Side-chain substitutions in an antibody Fv against Alba

The starting design was an antibody Fv modelled against the DNA/RNA-binding protein Alba. It sat on a methionine-rich helix, with acidic side chains reaching toward the basic residues nearby. All structures and binding effects described here were computed, and none was measured.

Target sequence: MAKNDDNKVFIGRKKTMNYVMAAMMVLNDKPVRLLARGRSISLAVDVAEIVMNRFIKGCTYGEIIVGTETITNTDGTSSNVSSMEIEIIPPKK

Starting design: VH: QVQLVQSGAEVKKPGASVKVSCKAFGYTFTDDYIHWVRQAPGQGLEWVGWINFDDGDTNYAQKFQGRVTMTRDTSISTAYMELSRLRSDDTAVYYCARGDDDTHVLDIWGQGTMVTVSS VL: DIQMTQSPSSVSASVGDRVTIACRASESISLFLNWYQQRPGKAPQLLIYAAEFLESGVPSRFSGSGSGTDFTLTINSLQPEDFATYYCQQIKSSRLTFGGGTKLEIK

Computed backbone of the complex, before any changes:
């Protein structure tokens, strides 16, 4: 669990609470980054807000990065999608 | 229709080794963790360890350190658990289970493999 | 390792009863606790994850609660098919541990 990418949670199509649990596991040790594209962006914001308001009060937002990523569709064509990274910083003890 | 199918029952003598397999059907392992859990007759569940199917990293319960080896073959979506220096108290049903790569929630279990260790 | 203690080890109850099973962790595990049901002769099945959330297909008569060190599983209006052994499991640490189990017998 202590590898460089262990601070990232890639938001996809799993249940909301799976991502909340994953974020909290990282937040035990260090800030977490939630990474999302397209429709998953709304879920990433939901996950962040649930963590901060329900489970670990006193977290703050760190860096928030919005951008565009080019993806390859199943038919081989390219599409641009919105992307977001949300950093959550755990409270000081 | 995702299934984990384990190899058949084994009868072994004390001192021998056993290797149990766990193969995915209707699903290809990607970056899941495969957990092994055993249950002696009439007893509770006991976690043996996990293997990260992606990179082959392992983590074993302390009681099994030095006796258990977990491996996988990515080309056939199969995980293995080998237990050496068997003794009679290793008699148990051995389950494999799929663990979520973020949380280790065990959502799909194999049917179990009975390993009997007797003289 | 984090030790998980279940109580009671067994319980007998009648159809329609409310049954509560306890699970205690040796240190705080936050919400990182699952419940499994194991019917006789079958593999365990996930029942509840994250202390309180029902897995898909699990009847609403099951509920979970707790955080930190003390957790409960409650079955409201016990049914004959609920005859099984119930296990809690912590998933906070990389070395997972199960509780000792609670065997539920229907009178």
């Amino acid at each position: 669990m202590a590898k460089n990418d262990d601070n990232k949670v890639f938001i996809g199509r799993k249940k909301t609470m799976n991502y909340v649990m994953a974020a909290m596991m990282v937040l035990n040790d260090k800030p977490v980054r939630l990474l999302a594209r397209g429709r998953s962006i709304s879920l990433a914001v939901d996950v962040a807000e649930i963590v901060m308001n329900r489970f670990i009060k006193g977290c703050t937002y760190g860096e928030i990065i919005v951008g565009t990523e080019t993806i390859t569709n199943t038919d081989g064509t390219s599409s641009n999608v919105s992307s977001m990274e949300i950093e959550i910083i755990p409270p000081k003890k | 229709q995702v299934q984990l199918v384990q190899s058949g029952a084994e009868v072994k003598k004390p001192g021998a080794s056993v290797k149990v397999s766990c193969k995915a059907f209707g699903y290809t392992f990607t970056d899941d963790y495969i957990h092994w859990v055993r249950q002696a007759p009439g007893q509770g569940l006991e976690w043996v360890g996990w293997i990260n199917f992606d990179d082959g990293d392992t983590n074993y319960a302390q009681k099994f350190q030095g006796r258990v080896t977990m491996t996988r073959d990515t080309s056939i979506s199969t995980a293995y658990m080998e237990l050496s220096r068997l003794r009679s108290d290793d008699t148990a049903v051995y389950y494999c289970a799929r663990g979520d790569d973020d949380t280790h929630v065990l959502d799909i279990w194999g049917q179990g493999t009975m390993v009997t260790v007797s003289s | 390792d984090i030790q998980m203690t279940q109580s009671p080890s067994s319980v007998s109850a009648s159809v329609g009863d409310r049954v509560t099973i306890a699970c205690r962790a040796s240190e705080s595990i936050s919400l990182f606790l699952n419940w499994y049901q194991q019917r006789p002769g079958k593999a365990p099945q996930l029942l509840i994850y994250a202390a309180e959330f029902l897995e898909s297909g699990v009847p609403s008569r099951f509920s979970g609660s707790g955080s930190g060190t003390d957790f409960t599983l409650t079955i409201n209006s016990l049914q004959p098919e609920d005859f099984a052994t119930y296990y809690c499991q912590q998933i906070k640490s990389s070395r997972l541990t199960f509780g000792g189990g609670t065997k539920l017998e229907i009178k």

H: and L: mark the binder's heavy and light chains, each numbered sequentially, and unprefixed residues belong to Alba. H:Thr103, L:Leu31, L:Phe32, L:Ala50 and L:Ile91 covered the patch formed by Met21, Met24 and Met25, while L:Tyr49 and L:Phe53 lay against Met17. Salt bridges joined H:Asp100, H:Asp101 and H:Asp102 to Lys14, H:Asp55 to Lys3, L:Glu55 to Lys15, and L:Glu52 to Arg54. Each mutant was built on, and compared with, the best design so far.

The first mutant was H:T103D + L:L31F + L:F53M. The threonine had touched Met21 and Ala22, the leucine Met24 and Phe55, and the phenylalanine Met17. This mutant was predicted to associate far less readily, and no reliable complex emerged. Burying a charge may have been costly, but the three effects could not be separated.

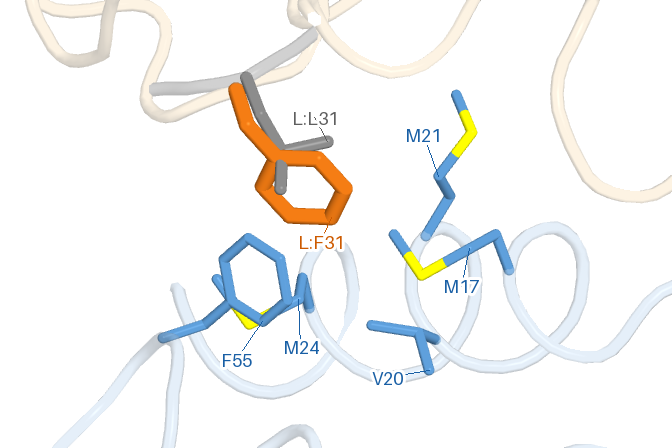
L:L31F near Met21, Met24 and Phe55, with the old side chain gray, the new one orange and target residues blue. Throughout, dashed lines are the polar contacts of just the one model drawn; the discussion ignores those that don't recur across predictions.

L:S30Q lengthened a CDR-L1 serine that only grazed Met24. The modelled interface was plausibly more stable, and the substitution was kept. Glutamine formed a hydrogen bond to Asn28, which serine was probably too short to reach.

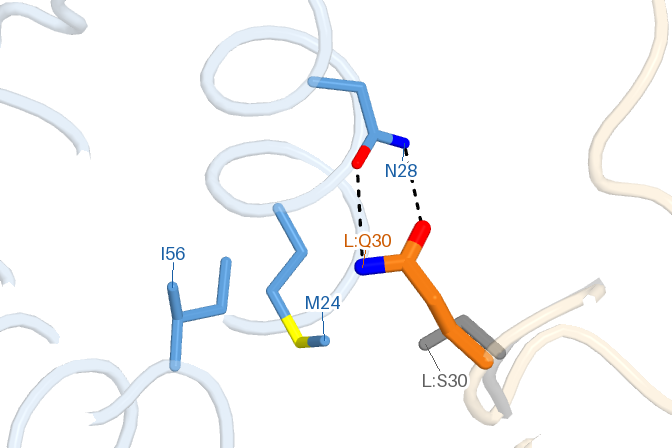
L:S30Q beside Met24, Asn28 and Ile56.

L:Q30Y replaced that hydrogen-bonding glutamine with an aromatic residue. It made predicted binding far weaker and left the binder's placement uncertain. A bulky, rigid ring may fit poorly where a flexible amide had reached Asn28.

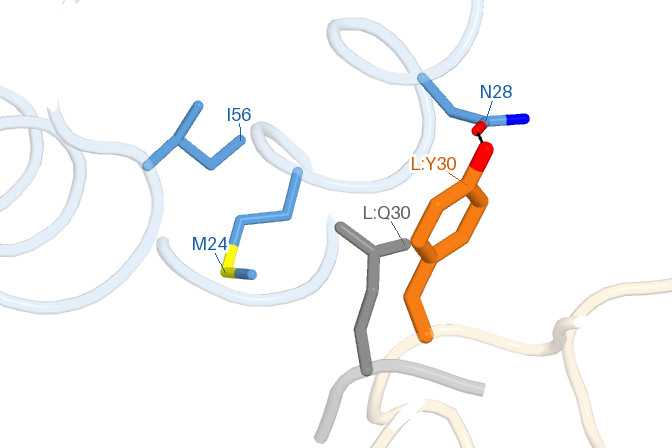
L:Q30Y beside Met24, Asn28 and Ile56.

L:A50S added a hydroxyl to the CDR-L2 alanine resting on Met21. The mutant was expected to associate much less readily. No dependable structure was available, but the hydroxyl may have had to shed water without finding a partner on the methionine surface.

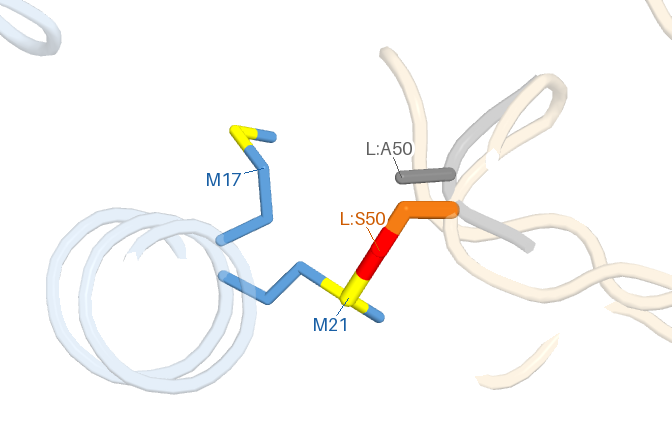
L:A50S near Met17 and Met21.

H:D100R + L:E52D + L:I91L altered the salt-bridge partners of Lys14 and Arg54, along with the CDR-L3 isoleucine against Met21 and Met25. The interface was predicted to be far less stable, and its geometry was unresolved. Charge reversal, shorter reach and different branching were all possible causes.

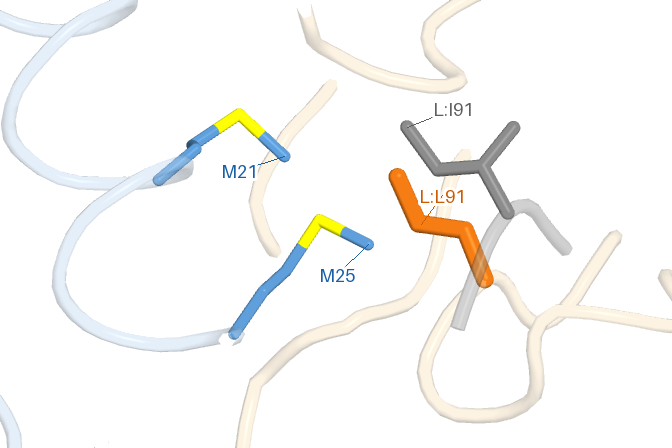
L:I91L near Met21 and Met25.

H:D102S changed a CDR-H3 aspartate that, in the best design so far, paired with Lys14, hydrogen-bonded to Asn18 and touched Ala22. It made computed binding weaker. Serine retained only the Ala22 contact, apparently offering nothing in exchange for the polar interactions.

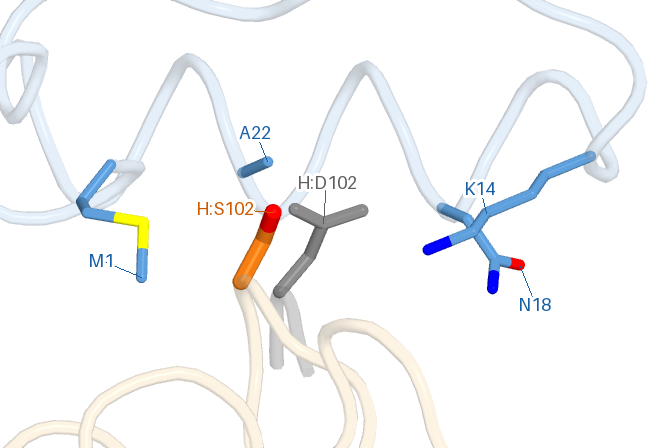
H:D102S among Lys14, Asn18 and Ala22.

H:D101R reversed the charge of the neighbouring aspartate, another partner of Lys14. This mutant was predicted to associate more readily, and the substitution was carried forward with L:S30Q. Arginine merely brushed Met1, Phe10 and Lys14, while H:Asp102 lost its bonds to Lys14 and Asn18. The contacts did not explain the gain.

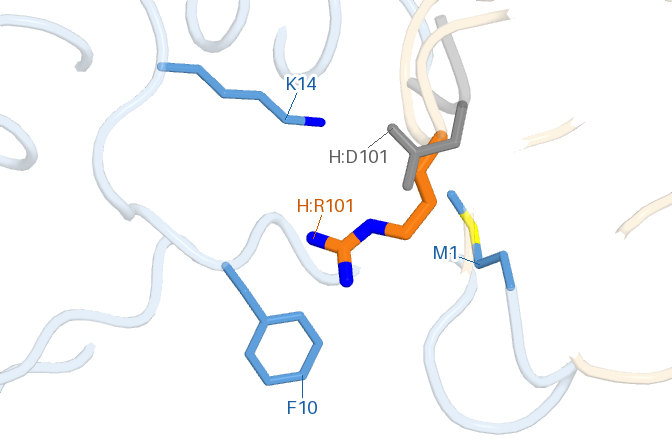
H:D101R near Met1, Phe10 and Lys14.

H:R101L + L:F32M + L:A50Y replaced that loosely engaged arginine, the phenylalanine spanning Met21, Met24 and Met25, and the alanine on Met21. The computed interface was much less stable, with no trustworthy arrangement of the partners. Tyrosine may have crowded the alanine's site, or methionine may have lacked the ring's broad face, but no substitution was isolated.

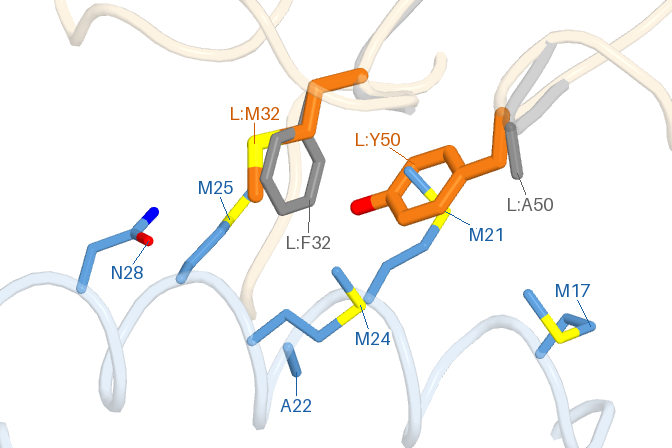
L:F32M + L:A50Y laid onto the earlier design's pose, near Met17, Met21, Met24 and Met25.

H:Y33R changed a CDR-H1 tyrosine that had no persistent contact with Alba. It weakened predicted binding. Arginine made no lasting contact either, so the cause was not evident at the interface.

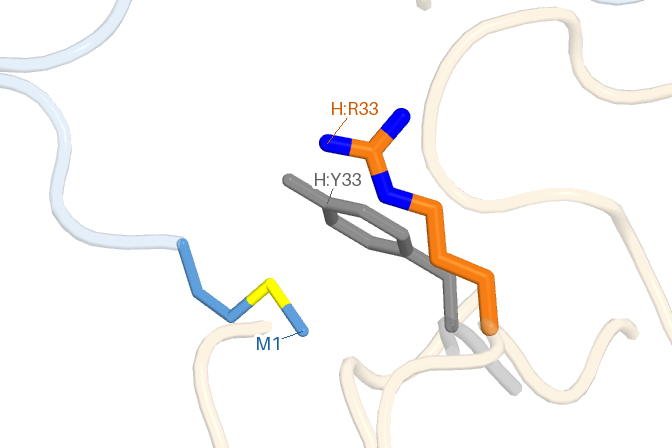
H:Y33R shown with Met1.

L:F53Y added a hydroxyl to the CDR-L2 ring lying on Met17. The mutant was predicted to associate about as readily as the best design so far and was not kept. Tyrosine preserved the packing and hydrogen-bonded to Arg54, a bond perhaps worth little more than those it replaced with water.

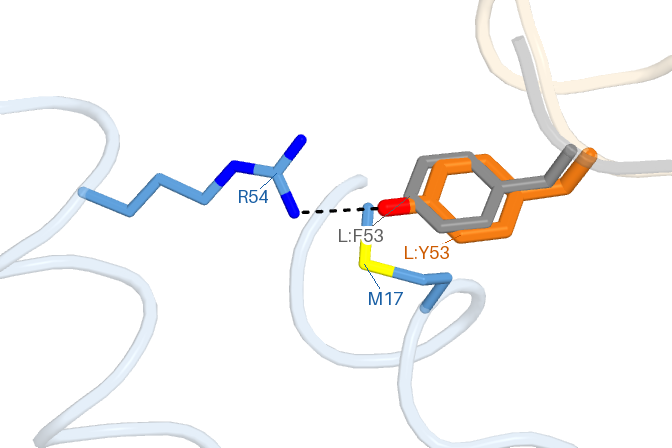
L:F53Y beside Met17 and Arg54.

L:I91D put a carboxylate in place of the isoleucine touching Met21 and Met25. The interface was expected to be far less stable, and the binder could not be placed reliably. Aspartate probably sacrificed nonpolar packing while bringing an unpaired charge against the methionines.

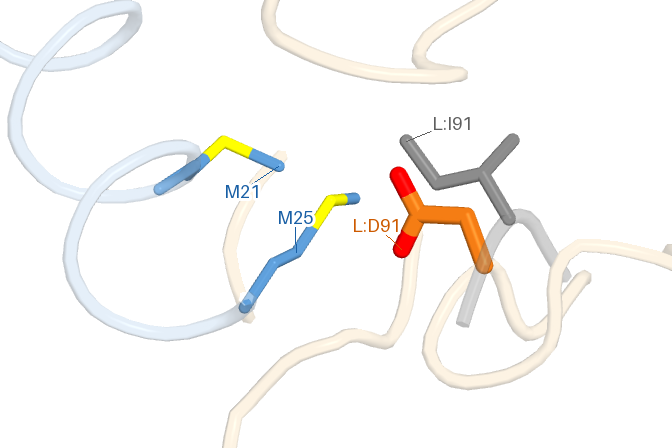
L:I91D near Met21 and Met25.

In H:Y33L + H:T103D + L:E55L, the original tyrosine had no regular partner on Alba, the threonine lay against Asn18, Met21 and Ala22, and the glutamate paired with Lys15. The combination made predicted binding much weaker and gave no convincing complex. Both mutants containing H:T103D had thus fared badly, which cast suspicion on that aspartate without isolating it.

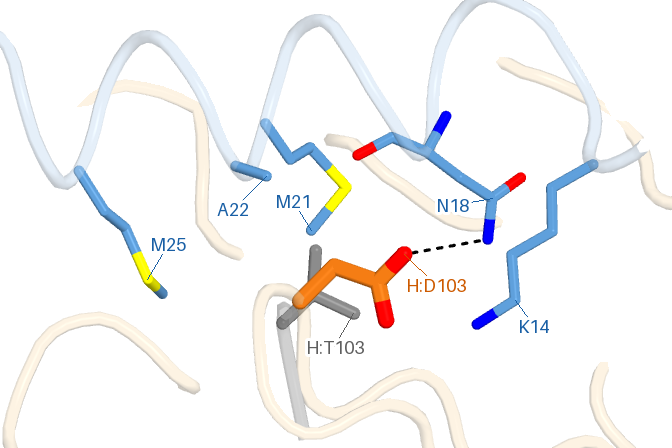
H:T103D among Asn18, Met21, Ala22 and Met25.

H:F53P + H:D102Y + L:F53Y changed a CDR-H2 phenylalanine without sustained target contact, the aspartate now touching only Ala22, and the ring on Met17. The mutant was predicted to associate far more readily, and all three substitutions were kept. H:Tyr102 lay against Val9 and Ala22 and hydrogen-bonded to the Phe10 backbone. H:Pro53 made no lasting contact, and L:Tyr53 stayed on Met17. Elsewhere, H:Asp32 gained a salt bridge to Lys14 and H:Thr103 reached Met25, while L:Ile91 left Met21.

A tyrosine spanning Alba's strand and helix was an attractive explanation, since L:F53Y alone had been about neutral. However, the proline could have helped by reshaping its loop, so the credit remained shared.

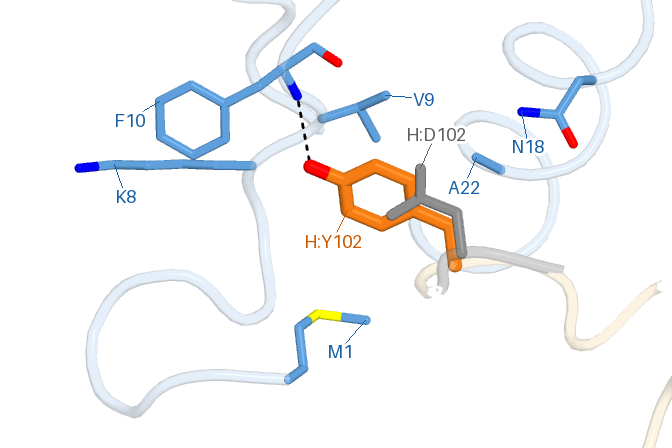
H:D102Y near Val9, Phe10 and Ala22.

H:T103Q lengthened the CDR-H3 threonine nestled against Met21, Ala22 and Met25. The modelled interface was far less stable. Glutamine still touched Met21 and Ala22 and added a hydrogen bond to the Met21 backbone, but both this position and L:Ile91 lost Met25, and L:Ser56 lost a hydrogen bond to Lys15. New contacts from H:Asp100 to Lys14, L:Glu55 to Lys15 and L:Lys92 to Met25 did not compensate. The longer side chain probably disturbed a close fit.

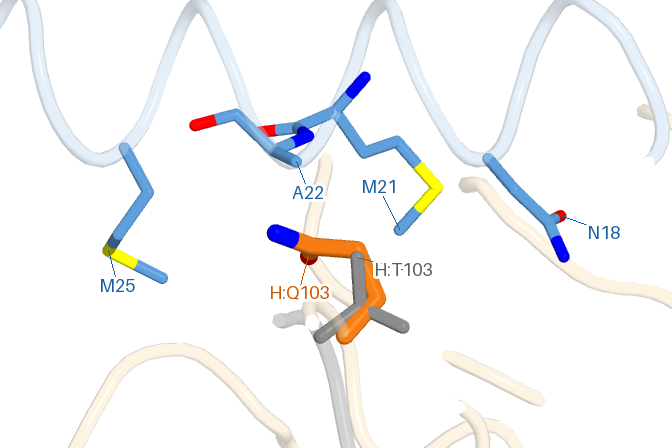
H:T103Q among Asn18, Met21, Ala22 and Met25.

L:Q30R exchanged the glutamine bonded to Asn28 for a longer, charged residue. It made computed binding weaker. Arginine also hydrogen-bonded to Asn28, and L:Ile91 regained Met21, so the contacts gave no clear reason. The added charge or flexibility may have carried a cost.

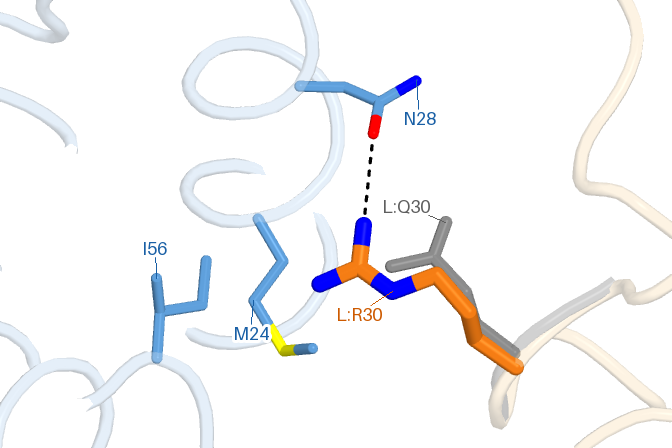
L:Q30R beside Met24, Asn28 and Ile56.

H:Y102F + L:Y53A + L:L54W altered the tyrosine engaging Val9, Phe10 and Ala22, the tyrosine on Met17, and a CDR-L2 leucine with no consistent target contact. This mutant was expected to associate far less readily. H:Phe102 touched Met1, Lys8, Val9, Ala22 and Val26 but lacked the backbone hydrogen bond. L:Ala53 still met Met17, and L:Trp54 found no stable partner. L:Tyr49 gained contact with Met17 and Asn18, and L:Glu52 paired with Arg54. The missing hydroxyl, reduced cover over Met17 or tryptophan's bulk could each have contributed.

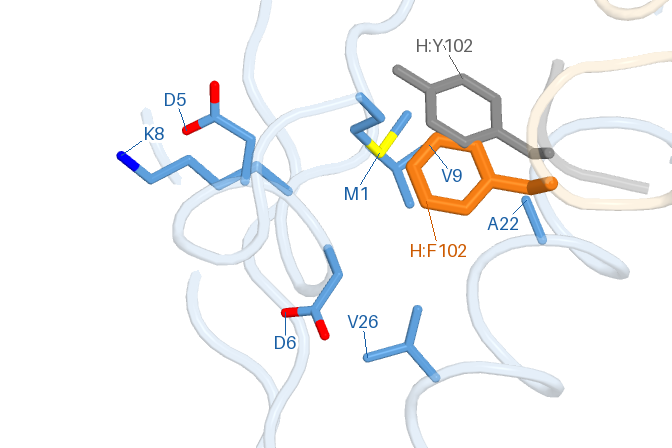
H:Y102F among Met1, Lys8, Val9, Ala22 and Val26.

The best design overall carried H:F53P + H:D101R + H:D102Y + L:S30Q + L:F53Y. It was predicted to bind far better than the starting design, and its interface was modelled with confidence.

Final design: VH: QVQLVQSGAEVKKPGASVKVSCKAFGYTFTDDYIHWVRQAPGQGLEWVGWINPDDGDTNYAQKFQGRVTMTRDTSISTAYMELSRLRSDDTAVYYCARGDRYTHVLDIWGQGTMVTVSS VL: DIQMTQSPSSVSASVGDRVTIACRASESIQLFLNWYQQRPGKAPQLLIYAAEYLESGVPSRFSGSGSGTDFTLTINSLQPEDFATYYCQQIKSSRLTFGGGTKLEIK

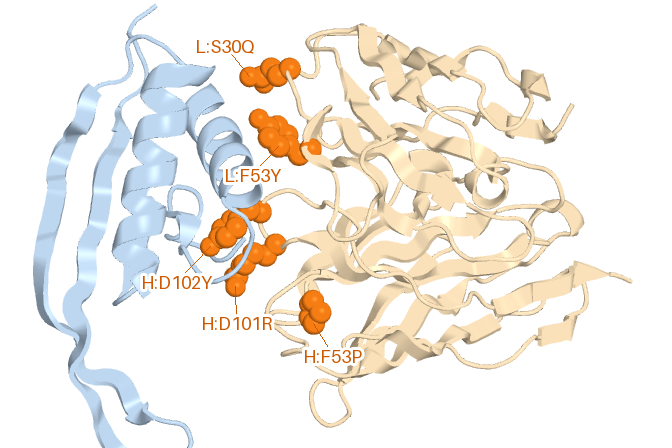
The whole final complex, with Alba pale blue, the binder pale orange and side chains that differ from the start as orange spheres.

For this target, the predictions favored a snug, uncharged surface over Met21, Met24 and Met25. It consisted of hydrophobic L:Leu31, L:Phe32 and L:Ile91, small L:Ala50 and compact H:Thr103, with the last three supported by single substitutions. Around that core, the favored design placed a neutral amide, L:Gln30, at Asn28 and an aromatic ring, L:Tyr53, on Met17, where phenylalanine served about as well. H:Asp32 and H:Asp100 supplied negative charge for Lys14, although arginine was preferred to aspartate at H:101. H:Tyr102 reached Val9 and the Phe10 backbone, but its support came only from combined substitutions.

The predictions disfavored added polarity or charge against the methionines, glutamine in place of H:Thr103, tyrosine or arginine at L:30, and serine at H:102. They also disfavored arginine in place of H:Tyr33, which hydrogen-bonded to the Met1 backbone in the final model. Overall, they favored preserving the fit over the methionine helix ahead of simply adding hydrogen bonds or salt bridges.